# Designing a nanobody against a winged helix-turn-helix regulator

The target was a winged helix-turn-helix transcriptional regulator from Rhodobacterales.

Target sequence: MPKHENDENIARALKSLCHPRRIIIMRLLSETKGSELAFRQLQLATGLKNNTLLHHLREMERGWLLTRQRKGPETYYKLSADSLLHSMDLIHEIMNARFHSSQAA

Starting nanobody, numbered sequentially along the chain: EVQLVESGGGLVQTGGSLRLSCTASGSMAALDSMGWYRQVPGTQYELVAGIHPDGGTKYEDSVKGRFTISRDNAKNTLYLQMNSLKPEDTGMYYCAGLALRFSSMSWGQGTQVTVSS

A model of the two together, with the target as the first chain:
Amino acid sequence: MPKHENDENIARALKSLCHPRRIIIMRLLSETKGSELAFRQLQLATGLKNNTLLHHLREMERGWLLTRQRKGPETYYKLSADSLLHSMDLIHEIMNARFHSSQAA
Amino acid sequence: EVQLVESGGGLVQTGGSLRLSCTASGSMAALDSMGWYRQVPGTQYELVAGIHPDGGTKYEDSVKGRFTISRDNAKNTLYLQMNSLKPEDTGMYYCAGLALRFSSMSWGQGTQVTVSS
């Protein structure tokens, strides 16, 4: 049985996607080779203002959905879905707990 | 490789109009989102107007209602219609296009727009 400390991590991961624009950013990253886009590429693709785009990218970083790397003068953002996928597995386990408890009896 | 070439810049009086054109050397259909950036000397590039593959458009607040971006894939051309020009609109304007699949961005060499008082 997963420990209760996972609840906070699950909540952070889900909160990172709790905005339509962040779903769009995730989709854009998943559609590109290497799952990585520079800030200006994301800006052109989304049409978002600098501060708005930065806000969404930071919210996604807080939930471990993105990693950030400077490559020369450019900052690149790479999709890192492992934490989110793990959280989805944990949520699935929570939803199935009654089923497993019923069978073990 | 898609090359972008801008034209239509120039000197215009306050209140005047200009139409910028951006012609692609290859098929413009290979580019997903496209847009116009501008740079005032000593500043960063700012996205002035963008157009997405679904035809949706986005504009920087200071140009809303005055500028119109449009895209004609058949003519391989992106346009920026600039009306009610102000001295603050002075700058080098760049056409840009994103090939999302390849994380690849094409830029034009820029066209100068100068708005006199």

All structures and mutation effects were predicted by computation, and none was measured experimentally.

## A96M and F102N

The binder's Ala96 and Phe102, both in CDR3, only grazed the target's Leu44 and Thr32, respectively. The mutant ranked far lower than the starting design, which remained the running best. It had no reliable placement on the target, a result that such faint original contacts did not explain.

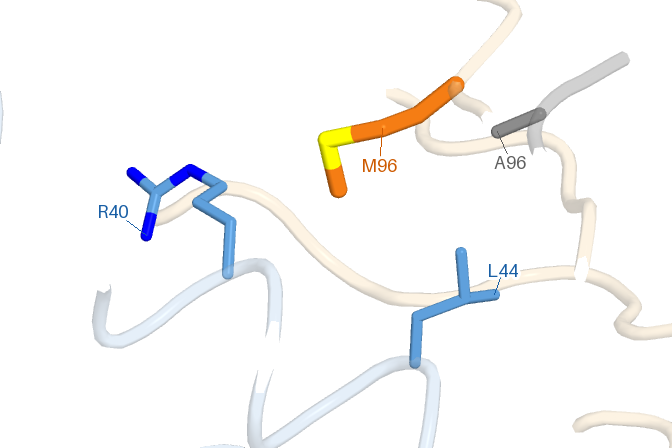
A96M near target Arg40 and Leu44, with the old side chain gray, the new one orange and the target's residues blue. Throughout, dashed lines are the polar contacts of just the one model drawn; the discussion ignores those that don't recur across predictions.

## K58F and L98V

In CDR2, Lys58 lay against the target's loop residue Gly47, while Leu98 in CDR3 rested on the helical Gln41 and Ala45. This mutant ranked higher and became the running best.

Phe58 reached target Leu44 as well as Gly47, and Val98 met Gln41 and Leu44. The binder's Leu100 picked up Ala45 but lost Leu28 and Glu31. Covering the hydrophobic Leu44 with nonpolar side chains probably helped, although neither mutation could be credited alone.

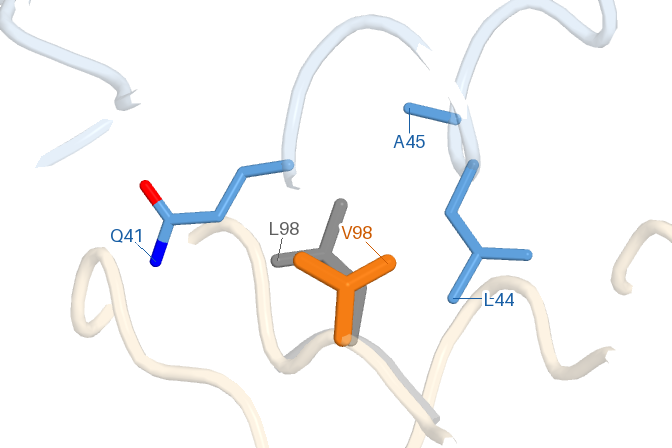
L98V with target Gln41, Leu44 and Ala45.

## F58L, S103T and S104Q

Phe58 covered target Leu44 and Gly47. In CDR3, Ser103 hydrogen-bonded to target Thr32, Glu36 and Gln41, and Ser104 brushed Gln41. The three mutations together ranked far lower, with no dependable binding mode. Removing the ring at 58 or crowding the hydrogen bonds at 103 could each have contributed.

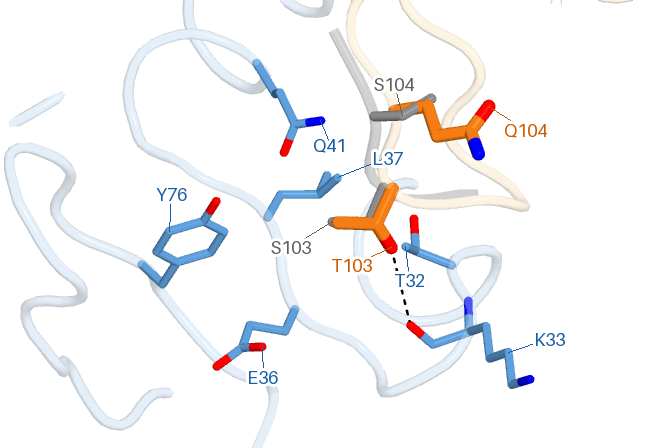
S103T and S104Q among target Thr32, Lys33, Glu36, Leu37, Gln41 and Tyr76.

## L100R

The CDR3 residue Leu100 nestled against target Leu37 and Ala45, and its backbone hydrogen-bonded to Thr32. Arginine ranked far lower, leaving the complex poorly defined. A long, charged side chain was probably a poor match for this nonpolar patch.

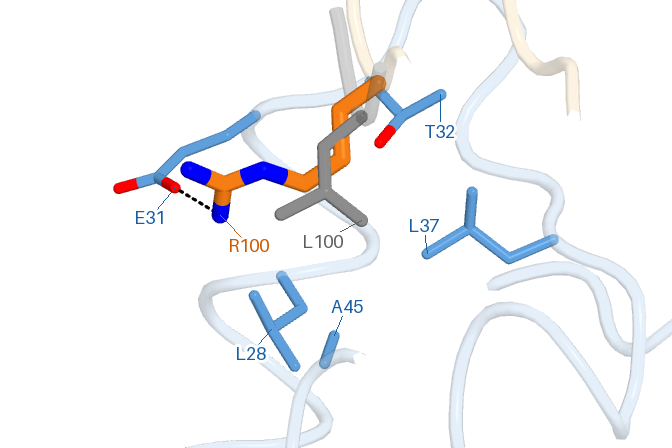
L100R with target Leu28, Glu31, Thr32, Leu37 and Ala45.

## G35N, H52S and A96S

Gly35 in CDR1 and Ala96 made marginal contact with target Leu44. His52 in CDR2 hydrogen-bonded to the backbone of target Ala45 and leaned on Thr46. The mutant ranked far lower and could not be placed with confidence. Serine may have been too short to replace histidine, or the new polar groups may have sat badly near Leu44.

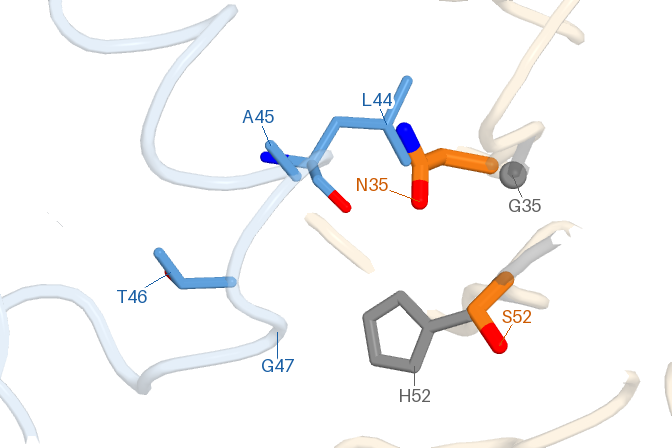
H52S and G35N, laid onto the earlier design's pose, near target Leu44, Ala45, Thr46 and Gly47.

## F102Q and S103V

Phe102 skimmed target Thr32, next to Ser103 and its hydrogen bonds with Thr32, Glu36 and Gln41. Changing both gave a far lower rank and no credible pose. Valine branches at its beta carbon, right beside the backbone, which may have crowded those bonds, but its effect was not separated from that of F102Q.

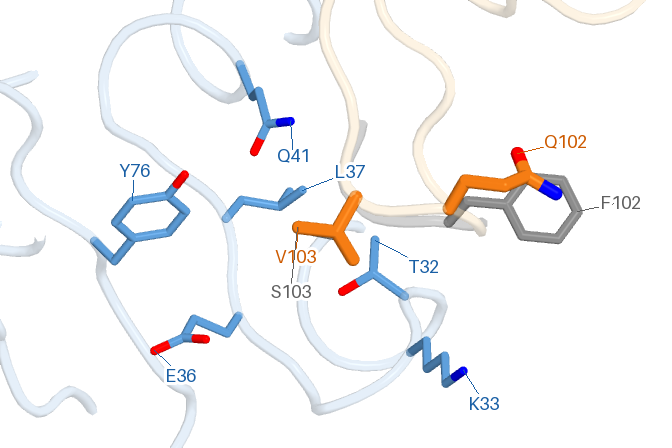
S103V and F102Q among target Thr32, Lys33, Glu36, Leu37, Gln41 and Tyr76.

## S33P, G35W and F58S

All three binder positions bordered target Leu44: Ser33 in CDR1 rested on it, Gly35 grazed it, and Phe58 spanned it and Gly47. The combination ranked far lower, without a settled binding mode. Proline constrains the backbone, tryptophan needs much more room than glycine, and serine covers little surface, so any of them might have been responsible.

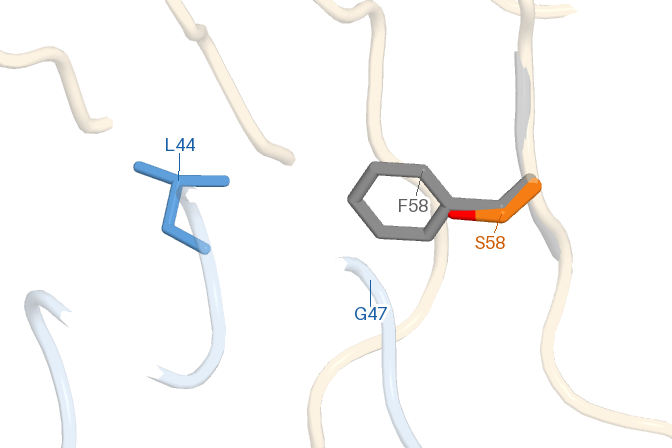
F58S, laid onto the earlier design's pose, beside target Leu44 and Gly47.

## F58L

Here the only change was to the ring lying over target Leu44 and Gly47. Leucine ranked far lower, and its placement was uncertain. Hydrophobicity alone was apparently insufficient. A flat ring or the original flexible lysine may fit against a glycine-containing loop better than a forked side chain does.

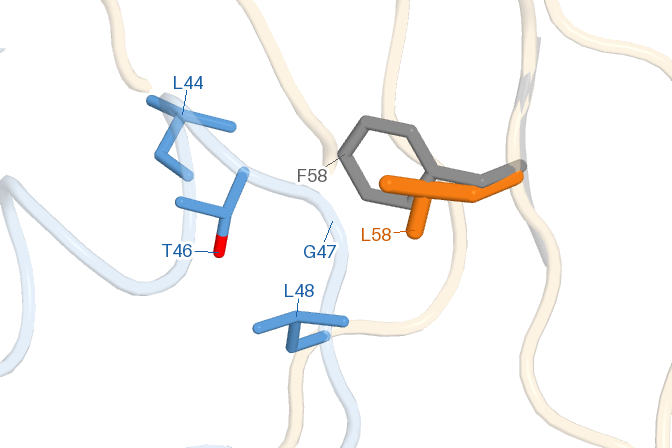
F58L, laid onto the earlier design's pose, near target Leu44, Thr46, Gly47 and Leu48.

## S33E, R101K and S103V

Ser33 touched target Leu44, Arg101 in CDR3 formed a backbone-to-backbone hydrogen bond with target Lys33, and Ser103 bonded to Thr32, Glu36 and Gln41. The rank was far lower, and no trustworthy complex emerged. Lysine could in principle keep a backbone bond, making the charge beside Leu44 and the branch at 103 likelier suspects.

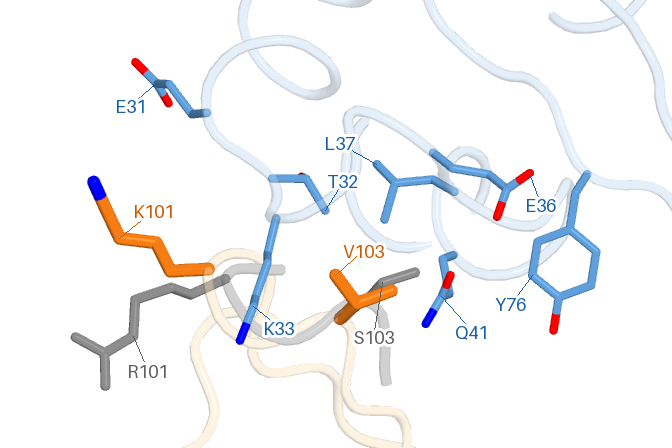
S103V and R101K among target Glu31, Thr32, Lys33, Glu36, Leu37, Gln41 and Tyr76.

## M34F, G35S and S104T

Met34 and Gly35 in CDR1 scarcely met target Leu44, and Ser104 scarcely met Gln41. This mutant ranked far lower and lacked a reliable pose. The contacts offered no explanation, though the mutations may have disturbed the nanobody's own packing.

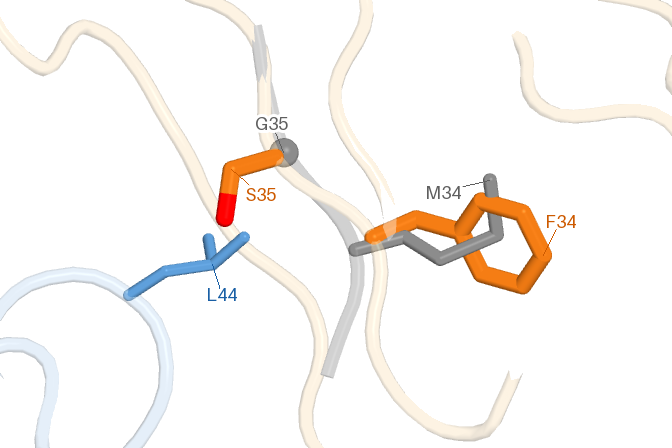
G35S and M34F, laid onto the earlier design's pose, near target Leu44.

## S33A, F58L and F102T

Ser33 and Phe58 both contacted target Leu44, Phe58 also covered Gly47, and Phe102 brushed Thr32. Once mutated, the design ranked far lower, with its position unresolved. F58L had done as much alone, so little could be learned about the other two mutations.

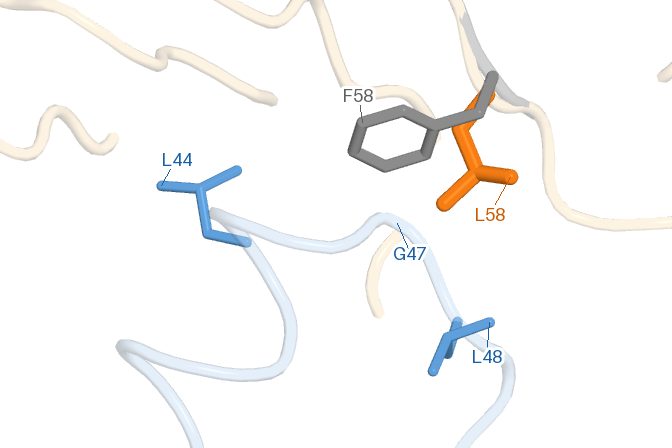
F58L, laid onto the earlier design's pose, beside target Leu44, Gly47 and Leu48.

## L100I

Leu100 sat between target Leu37, on a strand, and Ala45, on a helix, with a backbone bond to Thr32. Its isomer ranked higher, so Ile100 joined Phe58 and Val98 in the running best.

Isoleucine kept those contacts and added target Leu28, while the binder's Val98 gained Ala45. Moving the branch closer to the backbone seemingly let the same nonpolar bulk fill this patch more completely.

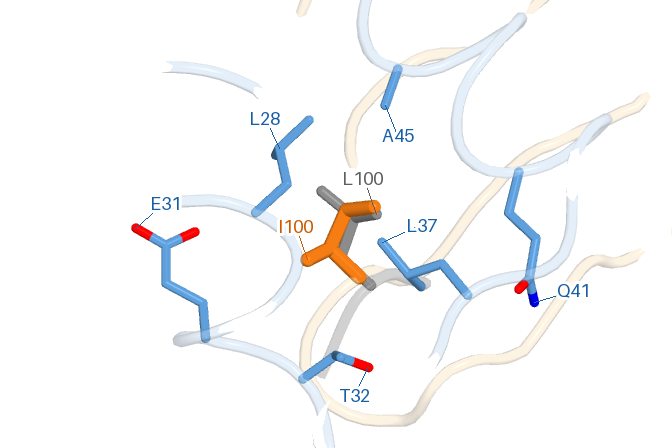
L100I with target Leu28, Glu31, Thr32, Leu37, Gln41 and Ala45.

## V98L and I100D

Val98 contacted target Gln41, Leu44 and Ala45, while Ile100 filled the patch formed by Leu28, Leu37 and Ala45. The pair of mutations ranked lower.

Leu98 kept valine's partners, but Asp100 made no lasting contact. The binder's Phe102 moved onto target Leu28 and bonded to Gln41 through its backbone, while His52 and Arg101 lost their hydrogen bonds and Leu47 left target Leu44. The likelier cause was aspartate, whose charge is costly to bury among leucines.

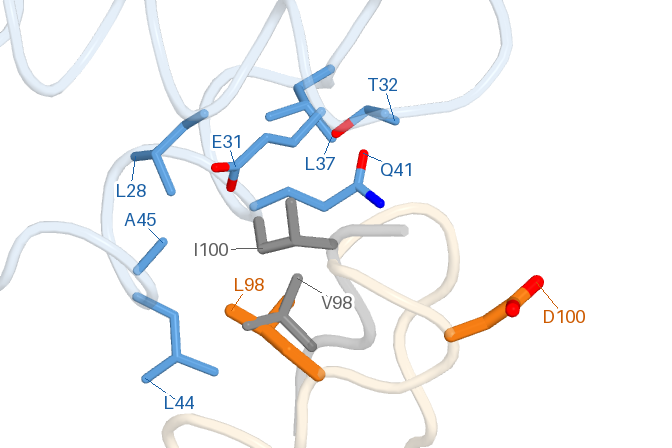
V98L and I100D with target Leu28, Glu31, Thr32, Leu37, Gln41, Leu44 and Ala45.

## H52K and V98E

His52 bonded to the backbone of target Ala45 and touched Thr46, and Val98 lay on Gln41, Leu44 and Ala45. The mutant ranked about level with the running best and was not carried forward.

Lys52 stayed against Thr46 and bonded to its backbone. Glu98 retained valine's contacts and added a hydrogen bond to the Ala45 backbone. A backbone bond to target Gln41 passed from binder Ser103 to Ser104, and Ile100 lost Ala45. Gains and losses may have cancelled, with both long side chains packing through their carbon stems.

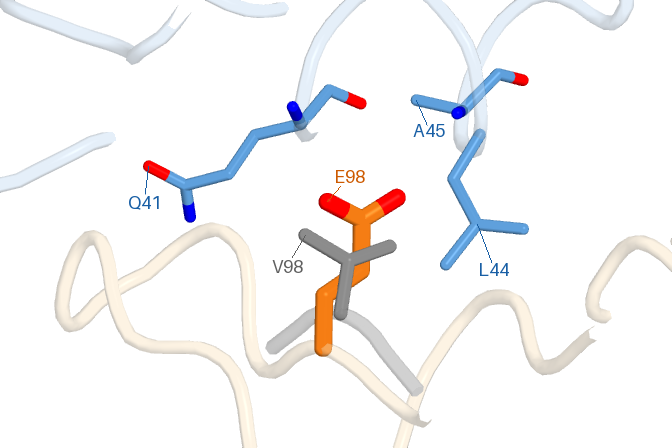
V98E with target Gln41, Leu44 and Ala45.

## G97L

Gly97 in CDR3 hardly touched target Leu44. Leucine at this position ranked lower. It came into no better contact with Leu44, so the cost may have arisen within the binder, where glycine permits backbone shapes that leucine resists.

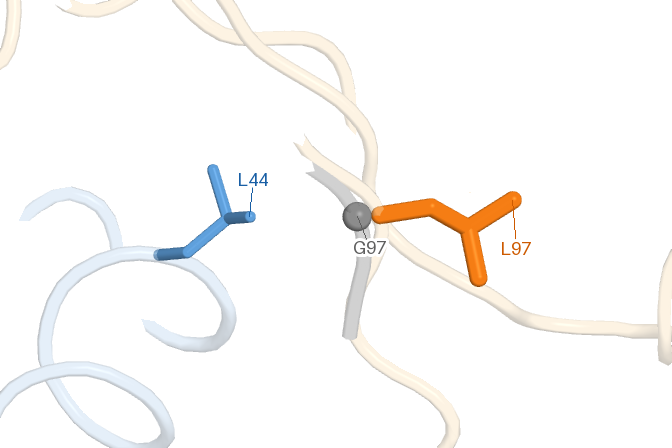
G97L near target Leu44.

## S103V

Ser103 used its backbone to bond with target Thr32 and Gln41, and it also bonded to the backbone of Glu36. On its own, valine ranked far lower and yielded no convincing pose. Either the missing hydroxyl or the added branch could have mattered. The earlier mutant with threonine, which keeps a hydroxyl, was consistent with crowding but had carried other mutations.

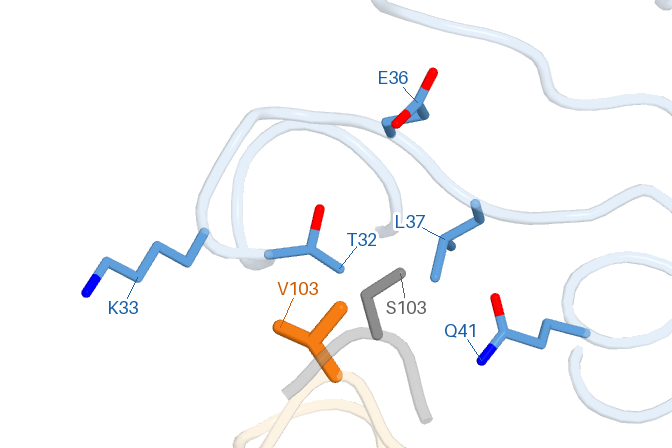
S103V among target Thr32, Lys33, Glu36, Leu37 and Gln41.

## I100M

Ile100 fitted against target Leu28, Leu37 and Ala45 and made a backbone bond to Thr32. With methionine, the design ranked far lower.

Met100 kept all these partners. Elsewhere, binder Val98 lost Ala45, Ser103 lost its bond to Thr32, and Tyr45 replaced Met105 against target Arg40. The longer, unbranched side chain may have shifted CDR3, although the contacts did not fully explain so large a drop.

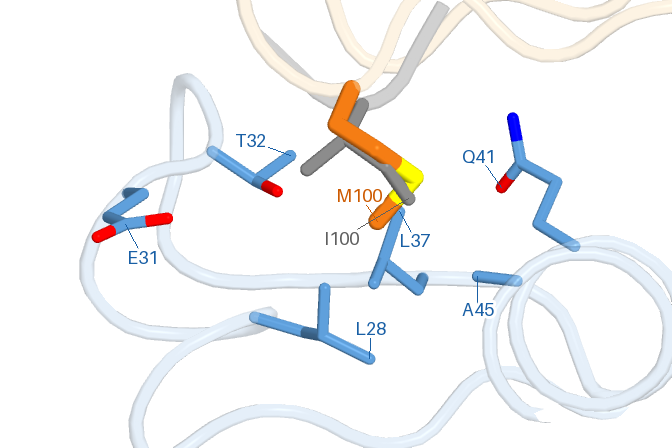
I100M with target Leu28, Glu31, Thr32, Leu37, Gln41 and Ala45.

## H52S and R101N

His52 engaged the target's Ala45 backbone and Thr46, and Arg101 paired its backbone with that of Lys33. This mutant ranked far lower and had no well-defined placement. Serine's short reach or a change in CDR3 shape caused by asparagine might have been responsible, but neither mutation was tested alone.

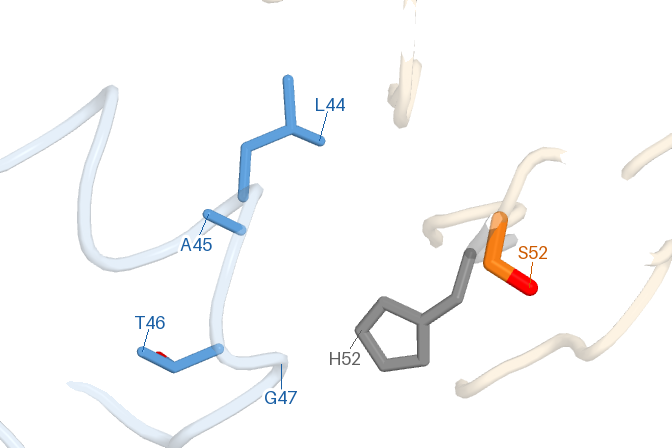
H52S, near target Leu44, Ala45, Thr46 and Gly47.

## S33V, S103A and S104L

Ser33 rested on target Leu44, Ser103 bonded to Thr32, Glu36 and Gln41, and Ser104 grazed Gln41. The mutant ranked higher and took over as the running best.

Val33 covered both Leu44 and Ala45. Ala103 gave up the bond to Glu36 but kept the backbone bonds to Thr32 and Gln41, and Leu104 remained peripheral. In the framework, binder Tyr37 settled against target Arg40, and binder Gln44 and Tyr45 hydrogen-bonded to target Asn50. Meanwhile, binder His52 lost its contacts and Phe58 left Leu44.

Extra nonpolar coverage of the helix may have helped, but no mutation was isolated. The hydroxyl at 103 was dispensable here, suggesting that valine's problem had been its shape.

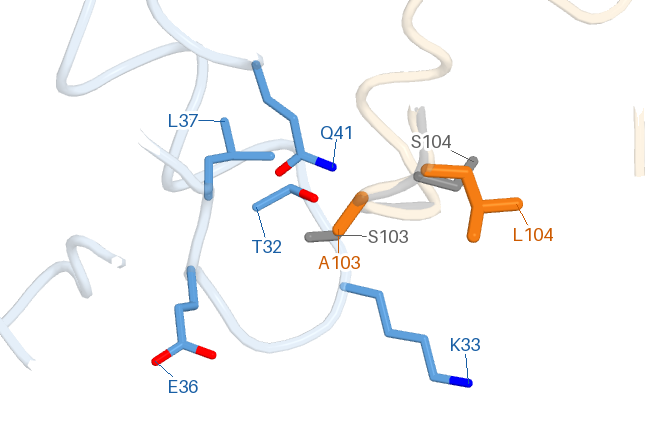
S103A and S104L among target Thr32, Lys33, Glu36, Leu37 and Gln41.

## What the target wants from a binder

The best design overall carried S33V, K58F, L98V, L100I, S103A and S104L. It ranked far higher than the starting design, and its predicted interface was moderately confident.

Final sequence: EVQLVESGGGLVQTGGSLRLSCTASGSMAALDVMGWYRQVPGTQYELVAGIHPDGGTFYEDSVKGRFTISRDNAKNTLYLQMNSLKPEDTGMYYCAGVAIRFALMSWGQGTQVTVSS

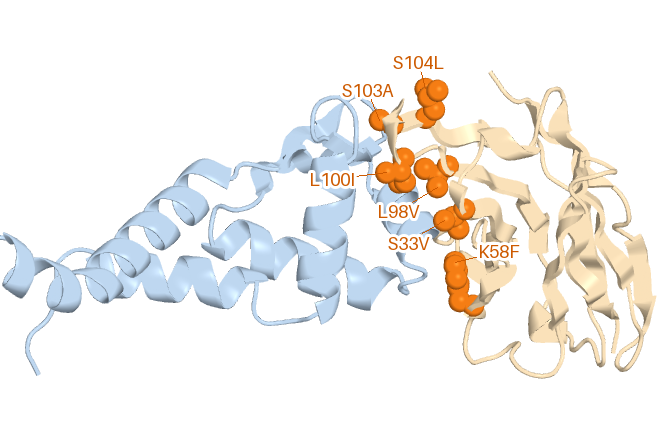
The final complex, with the target pale blue, the binder pale orange and the side chains that differ from the start as orange spheres.

The predictions favored nonpolar coverage of the target helix around Gln41, Leu44 and Ala45, supplied by binder Val33, Val98 and Met105, with some latitude at position 98. At binder position 100, they favored a branched hydrophobic residue, especially isoleucine, against target Leu28, Leu37 and Ala45. At position 58, they favored phenylalanine over leucine beside target Gly47.

The modelled CDR3 also held target Thr32, Lys33 and Gln41 through the backbones of residues 100, 101 and 103, and the best-ranked designs kept a small, unbranched side chain at 103. The unchanged framework completed the interface, with binder Tyr37, Gln44, Tyr45, Leu47 and Trp107 together engaging target Arg40, Gln43, Leu44, Gly47 and Asn50.

The predictions argued against charge or methionine at binder position 100, valine at 103, and leucine at 58 or 97. Mutants that altered Gly35, Ala96 or Phe102 also ranked far lower, though always with other mutations present, so even positions with little target contact called for caution.